The target is a bacterial SnoaL-like domain-containing protein.

Target sequence: MDLVQRIQLLEDREKIKELRATYCFLVDDDQYTELVNDHFTLDSGCDFRSRMTGFEPMVSKGREQILSFFQEVVASLLKDMTHTTHNHRIIIDGNQASGDCYFELTAREANSSVPMVGAGRYHDEYQKVGDTWQFSRRNADIFHIVPLNQGW

Starting binder sequence: SLGEIFREAQELFYELYAELKQELKEAEEEGDDEKAEKVEKAIKQIRKIYRKIVYAYFPFILKNQ

Predicted structure:
Amino acid sequence: MDLVQRIQLLEDREKIKELRATYCFLVDDDQYTELVNDHFTLDSGCDFRSRMTGFEPMVSKGREQILSFFQEVVASLLKDMTHTTHNHRIIIDGNQASGDCYFELTAREANSSVPMVGAGRYHDEYQKVGDTWQFSRRNADIFHIVPLNQGW
Amino acid sequence: SLGEIFREAQELFYELYAELKQELKEAEEEGDDEKAEKVEKAIKQIRKIYRKIVYAYFPFILKNQ
């Protein structure tokens, strides 16, 4: 692998990290249409699951279902979110990539304003589209999202 | 289980929402404003029902931790 290819690989890694950060900003700012249309592939998917007792996987197939998940589920339950990602592991193979990271959030419950905390991991797949990267999959393993005073 | 009921409700919502969005697109292309308005109201109704199910499901999950 020549020097130009190595530099491109490093740039791609940084672009994927920025995509992960952009996701957090757009989710936290309720910019769900922009998030989905600009940062998820046409045939993308999400699988959000949790170790919380009784939590069924929430599966979204394609941009329209992903948008509905954010608009109908996430926005209905949480507001004032601060969402961060950490501990990035990324594997790049040409125009495709995969990886995982941790996430943490603070928020308020949408109706009561009760302080909320959460944590988990994302397991992602990515596709290079032109000079940018988009999610082709974002799967979540939610450890907890609970009221601060309840604990976990 | 309530979780299975929620999952089935989500799948039904996705099916109905996609059908109604297609009907809305067709009504708008035909210039049928009356049909478009009725379909938009139906969309608002299924979103409201789905949000109510979301509110029943999530607090139940929190209480059982």
């Amino acid at each position: 692998m020549d020097l130009v290819q190595r530099i491109q690989l490093l740039e791609d890694r940084e672009k994927i990290k920025e995509l992960r950060a952009t996701y957090c900003f757009l989710v936290d700012d309720d910019q769900y249409t922009e998030l989905v249309n600009d940062h998820f592939t046409l045939d993308s998917g999400c699988d959000f699951r949790s170790r919380m007792t009784g939590f069924e996987p929430m599966v979204s197939k394609g941009r329209e279902q992903i948008l509905s998940f954010f608009q109908e589920v996430v926005a209905s339950l949480l507001k004032d979110m601060t969402h961060t990602t950490h501990n990035h592991r990324i594997i790049i193979d040409g125009n495709q990539a995969s990886g995982d990271c941790y996430f943490e959030l603070t928020a308020r419950e949408a109706n009561s304003s009760v302080p909320m905390v959460g944590a988990g991991r994302y397991h992602d797949e990515y596709q290079k589209v032109g000079d940018t990267w988009q999610f082709s999959r974002r799967n979540a393993d939610i450890f907890h999202i609970v009221p601060l005073n309840q604990g976990w | 289980s309530l979780g299975e009921i929620f999952r089935e409700a989500q799948e039904l919502f996705y099916e109905l929402y996609a059908e109604l969005k297609q009907e809305l697109k067709e009504a708008e292309e035909e210039g049928d404003d009356e049909k478009a308005e009725k379909v938009e109201k139906a969309i608002k109704q299924i979103r409201k029902i789905y949000r109510k199910i979301v509110y029943a499901y999530f607090p139940f999950i929190l209480k059982n931790q």

All structures and binding effects here were computed, and would need confirming by experiment.

## Variant 1: Gln10Phe, Phe13His

In the binder's first helix, Gln10 grazed the target's Met58 and Val59, and Phe13 lay against its Glu72. Modelled with the target, the variant seemed a much weaker binder than the start. Phe10 settled on Met58, but His13 only brushed target Ser68 and Glu72, so the smaller, polar ring may have given up useful packing.

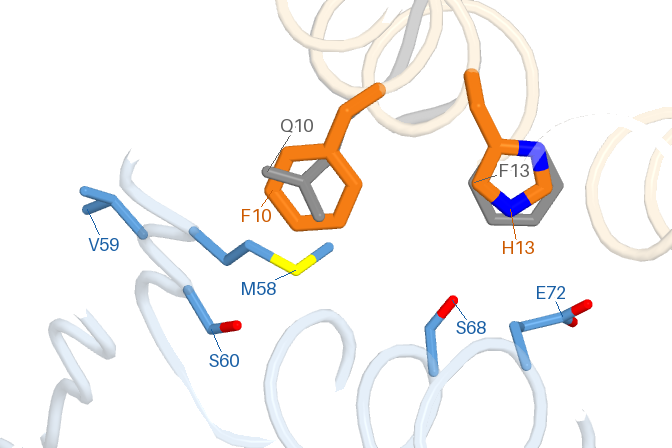
Gln10Phe and Phe13His near target Met58 and Glu72, with old side chains gray, new ones orange and target residues blue. In every panel, a dashed line is a polar contact in that particular model; only those that persist from model to model count as bonds in the text.

## Variant 2: Tyr14Phe, Phe58Tyr

Binder Tyr14 hydrogen-bonded to target Ser60 and rested on Gln65, while Phe58, in the second helix, touched target Leu77. Predicted affinity fell sharply. Phe14 lacked the hydroxyl needed for Ser60. Tyr58 added target Phe55, Met58 and a bond to the Glu56 backbone, but these gains evidently did not offset the pair's costs.

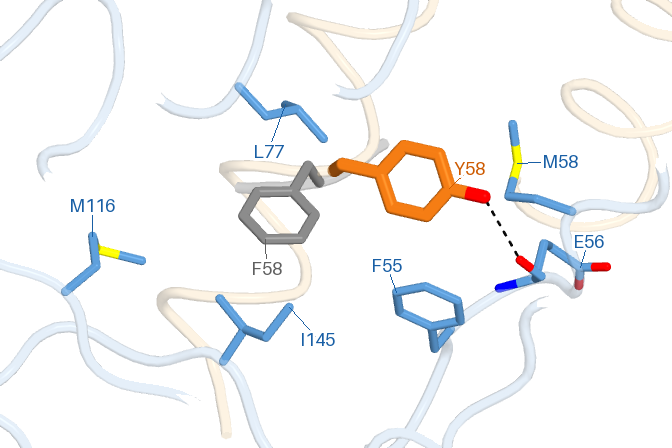
Phe58Tyr among target Phe55, Glu56, Met58 and Leu77.

## Variant 3: Tyr57Pro, Leu62Phe

Binder Tyr57 hydrogen-bonded to the backbone of target Gly54 and Glu56. Leu62 lay on target Val146 and Pro147, its backbone bonded to Gln150. Against the starting design, computed binding was far worse. No reliable pose emerged. Proline probably disturbed the second helix, though the bulkier Phe62 could also have contributed.

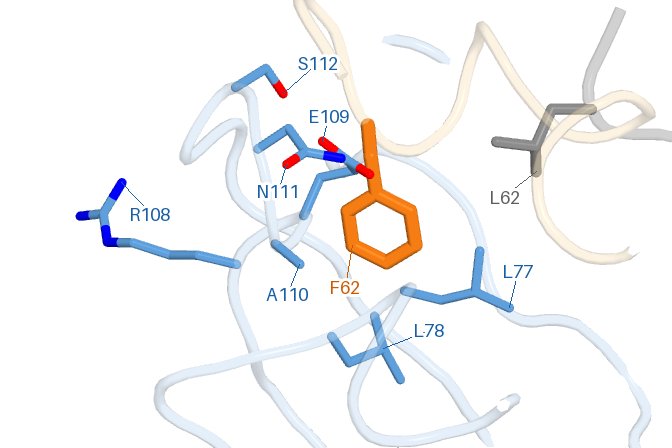
Leu62Phe, with the variant overlaid on the earlier pose, near target Leu77, Glu109 and Asn111.

## Variant 4: Tyr14Phe, Ala18Asn

Binder Tyr14 contacted target Ser60 and Gln65, and Ala18, a turn along, skimmed Glu64. The modelled variant appeared to be a weaker binder. Phe14 again kept only Gln65, which Asn18 just reached, and binder Phe13 left target Glu72. The missing hydroxyl or asparagine's poorer helix propensity might explain the decline.

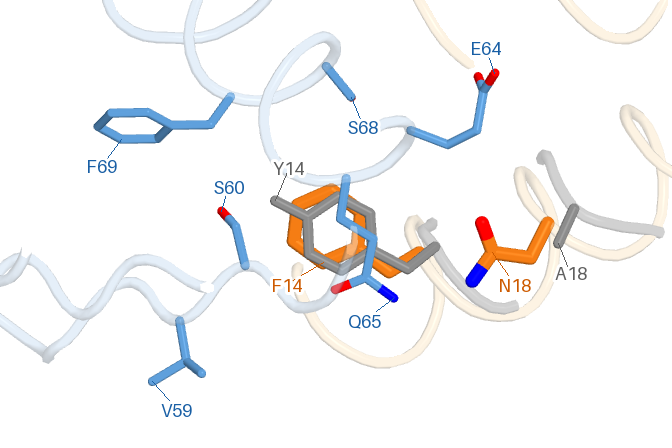
Tyr14Phe and Ala18Asn near target Ser60, Glu64 and Gln65.

## Variant 5: Tyr14Leu, Gln65Tyr

Besides Tyr14, the partner of target Ser60, this changed the binder's terminal Gln65, which touched target Met52 and bonded to the Thr53 backbone. Expected affinity worsened. Leu14 retained only target Gln65, while Tyr65 spread across target Met52, His144, Val146 and Trp152. Both hydrogen bonds were gone, and the extra packing apparently did not compensate.

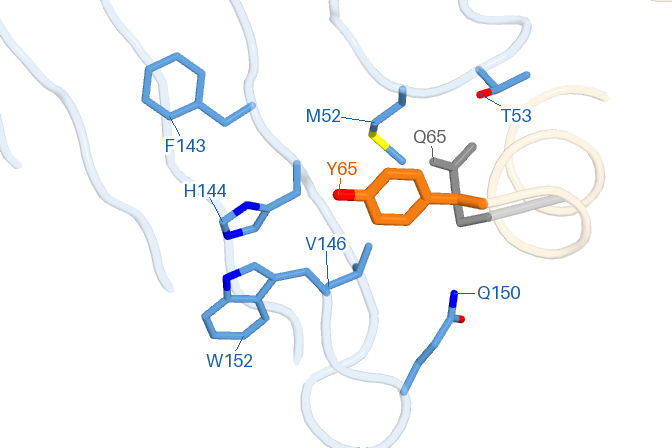
Gln65Tyr beside target Met52, His144, Val146 and Trp152.

## Variant 6: Glu4Pro, Gln10Phe, Arg47Lys

Binder Glu4 and Gln10 lay at the fringes of target Glu56 and Met58 respectively, and Arg47 formed a salt bridge with Glu72. The prediction placed this variant far below the start. Lys47 preserved the bridge, while Phe10 met target Met58 and binder Phe6 lost it. Competition between those rings, or proline distorting the first helix, were plausible causes.

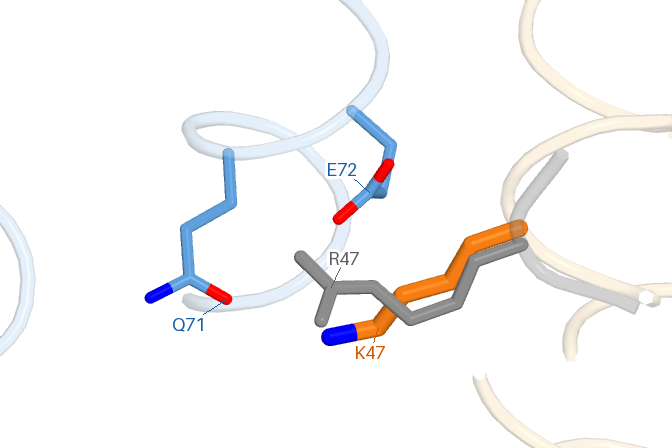
Arg47Lys beside target Gln71 and Glu72.

## Variant 7: Tyr55Lys, Phe58Trp

Binder Tyr55 packed against and hydrogen-bonded to both target Ser76 and Asn111, whereas Phe58 reached only Leu77. In the model, the variant seemed a much stronger binder, and it became the best design so far. Lys55 kept only packing on Ser76, but Trp58 spanned target Met52, Phe55, Leu77 and Ile145. The larger ring probably filled this hydrophobic patch better, although neither substitution was tried alone.

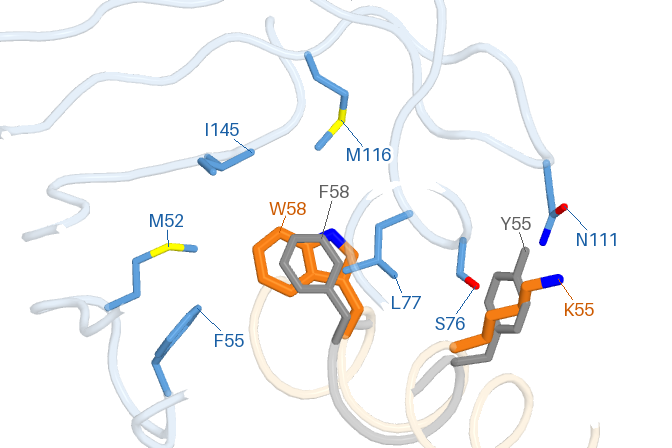
Phe58Trp and Tyr55Lys among target Met52, Phe55, Ser76, Leu77, Asn111 and Ile145.

## Variant 8: Tyr14Ile, Tyr17Phe, Lys55Met

Binder Tyr14 held target Ser60 and Gln65, Tyr17 leaned on Glu64, and Lys55 on Ser76. Predicted affinity dropped steeply from the best design so far. Ile14 touched target Gln65, Ser68 and Val73, Phe17 moved to Glu72, and Met55 to Asn111. Binder Phe6 and Phe13 lost their packing, suggesting that the first helix sat less well.

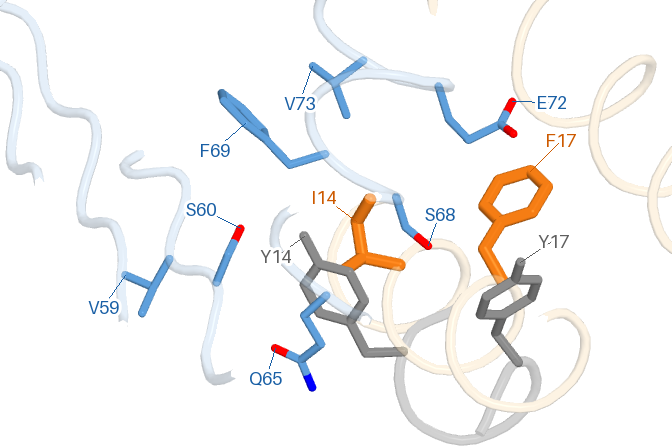
Tyr14Ile and Tyr17Phe near target Ser60, Gln65, Ser68, Glu72 and Val73.

## Variant 9: Gly3Arg, Tyr57Asn

Binder Gly3 hardly reached target Glu56, while Tyr57 rested on it and bonded to the Gly54 and Glu56 backbone. Computed binding was far worse than for the best design so far. Arg3 and Asn57 both contacted Glu56, but the Gly54 bond disappeared and the binder shifted. Asparagine may have been too short to anchor both points on that loop.

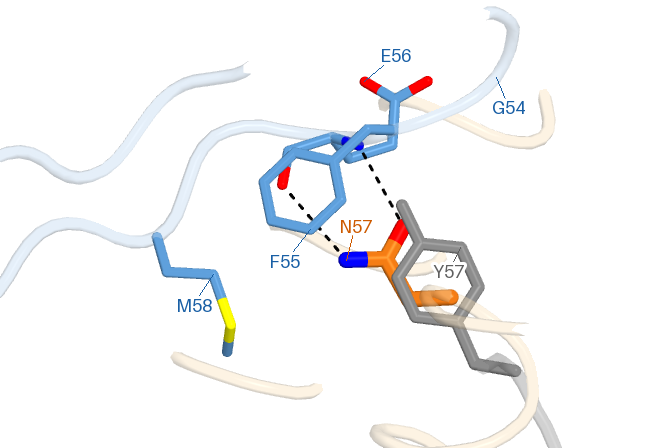
Tyr57Asn beside target Gly54, Phe55 and Glu56.

## Variant 10: Tyr50Ile, Val54Tyr, Asn64Tyr

Binder Tyr50 covered target Glu72 and Val73, Val54 sat on Val73 and Leu77, and Asn64 grazed Thr53. The modelled variant looked a much weaker binder. Ile50 made no stable contact, Tyr54 traded Leu77 for target Met58, and Tyr64 remained peripheral. The ring at 54 may have crowded out binder Phe6, which lost Met58.

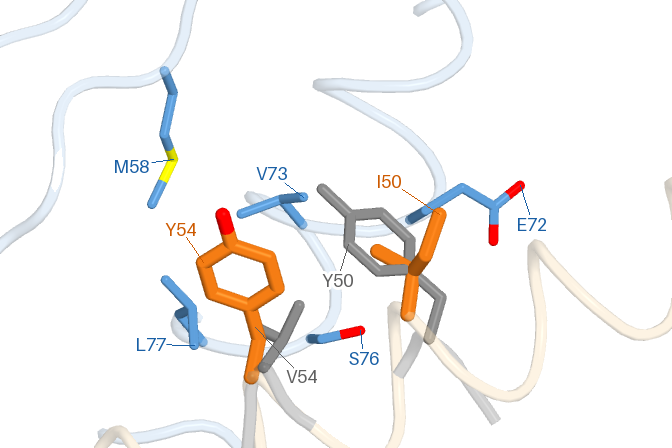
Val54Tyr and Tyr50Ile near target Met58, Glu72, Val73 and Leu77.

## Variant 11: Gln10Phe, Asn64Gln

Binder Gln10 skirted target Pro57, Met58 and Val59, and Asn64 skirted Thr53. Expected affinity worsened greatly. Gln64 reached Thr53, but Phe10 found no lasting partner, and binder Phe6, Phe13 and Tyr14 each lost a contact. Those losses clustered around position 10, making its new bulk the likelier cause.

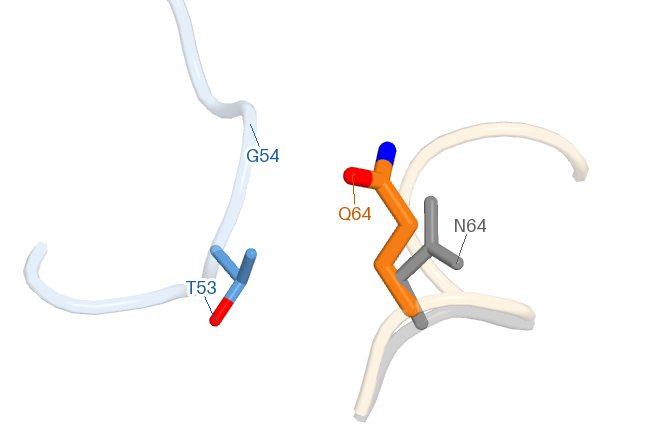
Asn64Gln beside target Thr53 and Gly54.

## Variant 12: Tyr17His, Tyr50Arg, Leu62Ala

Binder Tyr17 touched target Glu64, Tyr50 touched Glu72 and Val73, and Leu62 engaged Val146, Pro147 and Gln150. The prediction fell far short of the best design so far. His17 disengaged, Arg50 bonded to target Ser68 but left Val73, and Ala62 moved to Thr53. Giving up packing at three separate sites probably outweighed the new hydrogen bonds.

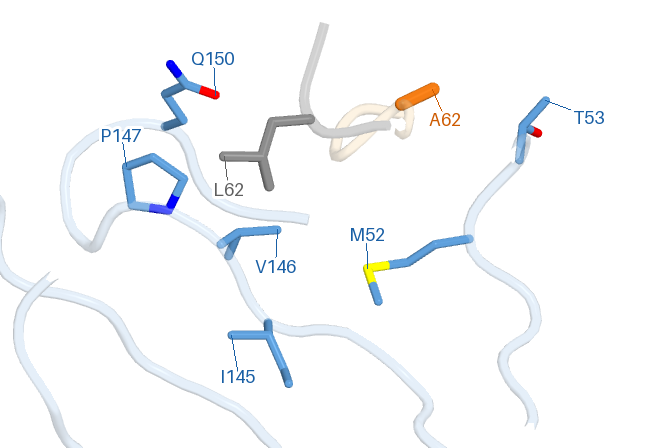
Leu62Ala near target Thr53, Val146, Pro147 and Gln150.

## Variant 13: Tyr17Asn, Arg47Ala, Tyr50Glu

Binder Tyr17 lay on target Glu64, Arg47 paired with Glu72, and Tyr50 covered Glu72 and Val73. As modelled, this seemed a far weaker binder. Asn17 lost contact, Ala47 could form no salt bridge, and Glu50 put a negative charge beside Glu72. Replacing attraction with repulsion there was a likely contributor.

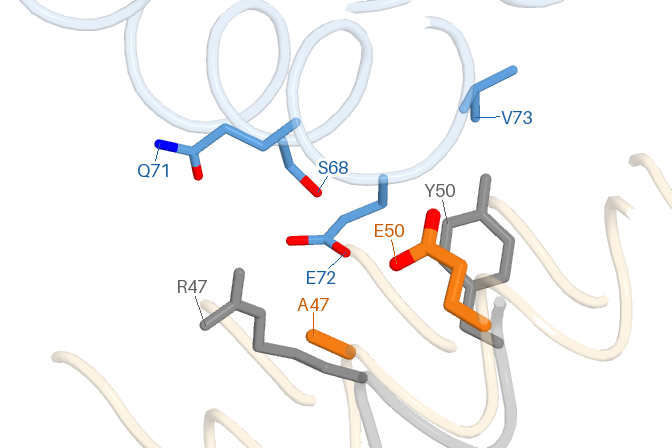
Tyr50Glu and Arg47Ala near target Glu72 and Val73.

## Variant 14: Phe60Trp, Asn64Gln, Gln65Asn

At the binder's C-terminal end, Phe60 had no consistent contact, Asn64 brushed target Thr53, and Gln65 engaged Met52 and the Thr53 backbone. Predicted affinity improved, and all three substitutions were carried forward in the new best design so far. Trp60 reached target Gly54, and Gln64 and Asn65 both packed against Thr53, with the backbone bond preserved. Together they seemed to enclose this loop more closely.

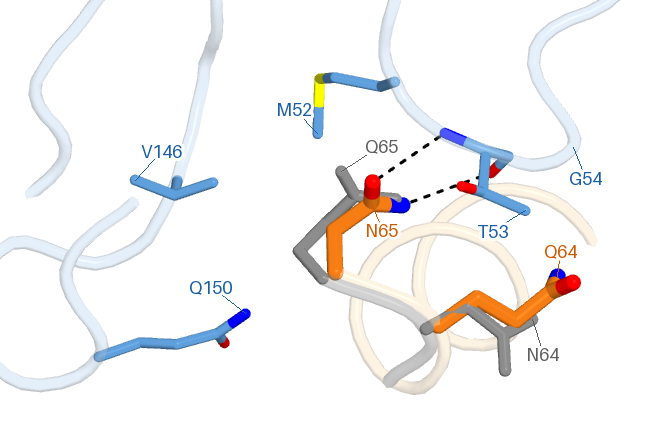
Gln65Asn and Asn64Gln beside target Met52, Thr53 and Gly54.

## Variant 15: Gln10Phe, Lys21Ala

Both binder residues were marginal, Gln10 near target Pro57 to Val59 and Lys21 near Glu64. Against the updated best design, computed binding was far worse. Phe10 took up Met58, while binder Phe6 lost it and Tyr14 lost target Ser60. Crowding again seemed possible, though removing a positive charge near Glu64 could also have mattered.

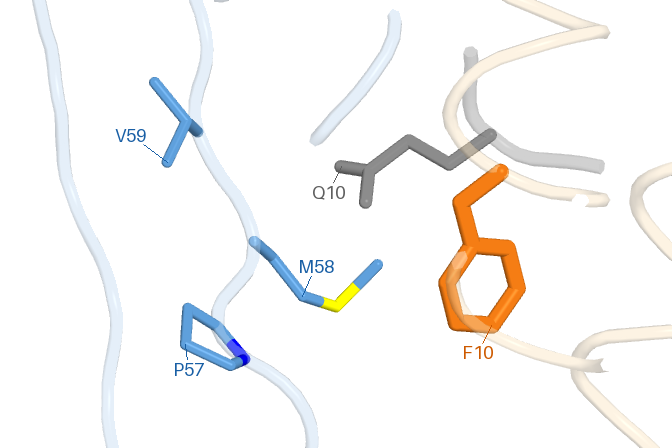
Gln10Phe beside target Pro57, Met58 and Val59.

## Variant 16: Phe6Trp, Arg7Asn, Ile61Val

Binder Phe6 rested on target Glu56 and Met58, Arg7 formed a salt bridge with Glu56, and Ile61 touched Met52, Gly54 and Phe55. The modelled variant seemed about equal as a binder and was not kept. Trp6 contacted Met58 and Val73, Asn7 hydrogen-bonded to Glu56, and Val61 gave up only Gly54. Gains and losses may have balanced. Binder Tyr14 also lost its bond to target Ser60, so that bond was apparently not indispensable.

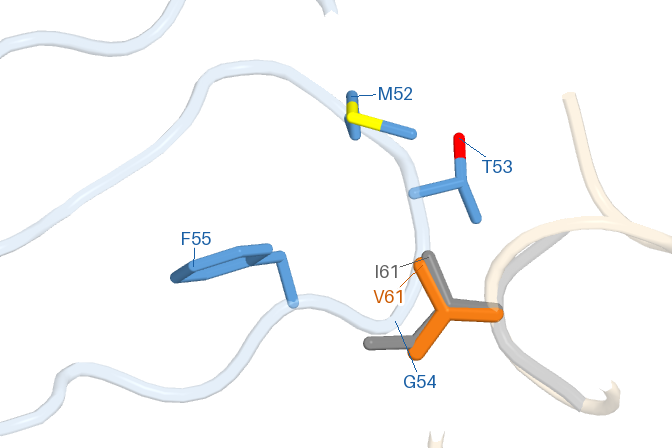
Ile61Val beside target Met52, Gly54 and Phe55.

## Variant 17: Gln10Met, Leu62Glu

Binder Gln10 bordered target Met58, and Leu62 engaged Val146, Pro147 and Gln150. Expected affinity declined sharply. Met10 packed against Met58, but Glu62 held no stable contact, and binder Trp58 slipped off target Met52. A carboxylate was probably a poor match for the nonpolar valine and proline surface.

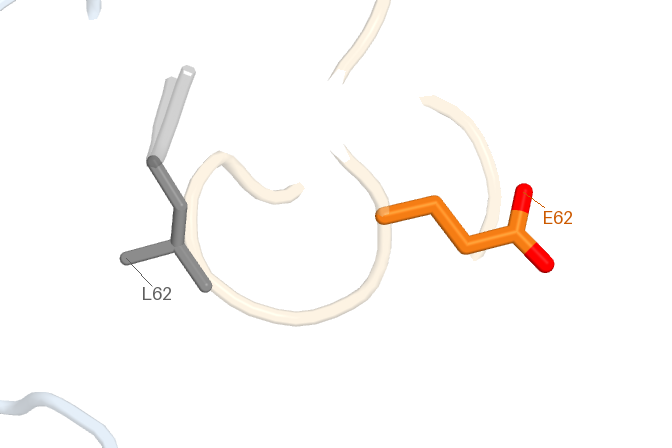
Leu62Glu, with the earlier binder overlaid on the new pose and no target residue near enough to draw.

## Variant 18: Gly3Arg, Gln10Asp, Tyr17Lys

Binder Gly3 grazed target Gly54 and Glu56, Gln10 bordered Met58, and Tyr17 rested on Glu64. Predicted binding was far poorer than for the best design so far. Arg3 and Lys17 formed salt bridges with target Glu56 and Glu72 respectively, while Asp10 made no lasting contact. Binder Phe13 lost its packing on Glu72 and Arg51 its bridge, so Lys17 may merely have displaced existing partners.

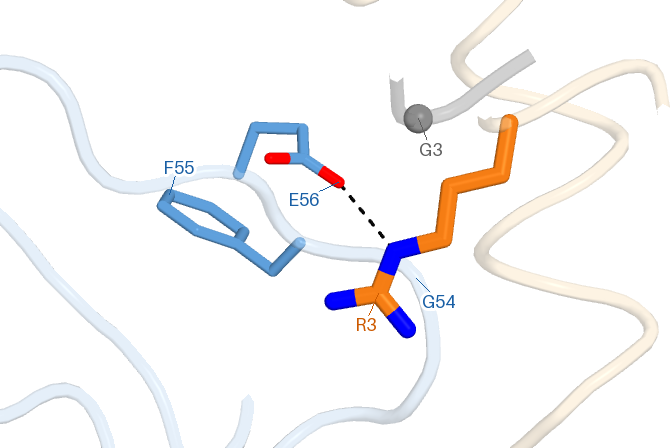
Gly3Arg beside target Gly54, Phe55 and Glu56.

## What the predictions favor

The best design overall was variant 14, carrying Tyr55Lys, Phe58Trp, Phe60Trp, Asn64Gln and Gln65Asn. It had a confidently modelled interface and was predicted to bind far better than the start.

Final binder sequence: SLGEIFREAQELFYELYAELKQELKEAEEEGDDEKAEKVEKAIKQIRKIYRKIVKAYWPWILKQN

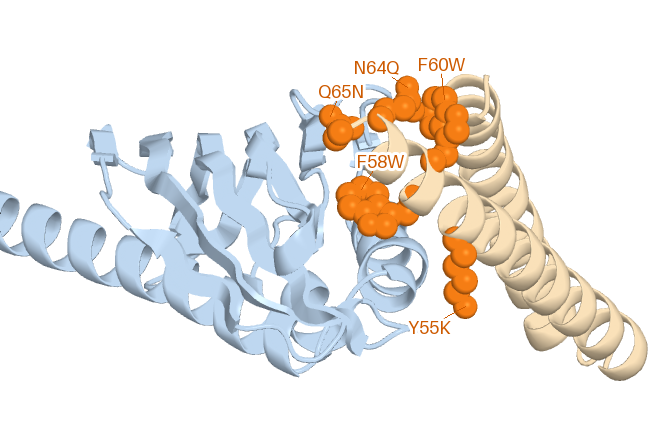
The final complex, with the target pale blue, the binder pale orange and side chains that differ from the start as orange spheres.

Every variant combined substitutions, so preferences at single positions remain inferences. The predictions favor a large hydrophobic ring at binder position 58, with tryptophan spanning target Met52, Phe55, Leu77 and Ile145. Around it, they favor compact aliphatic residues at binder positions 54 and 61, and Leu62 against target Val146 and Pro147. The target loop from Met52 to Glu56 was best served by binder Tyr57 and Asn65 bonding to its backbone, with Trp60 and Gln64 packing alongside.

At target Glu72, the predictions favor positive charges at binder positions 47 and 51, flanked by the rings of Phe13 and Tyr50. In the first helix they also favor an aromatic residue at 6 against target Met58, and tyrosines at 14 and 17 facing target Ser60, Gln65 and Glu64.

They weigh against proline in either helix, acidic residues at binder positions 50 and 62, and a bulky ring at 54. Every variant that replaced binder Gln10 was predicted to bind far worse, despite that residue's slight contact with the target. New contacts generally brought no predicted benefit when established ones were lost around them.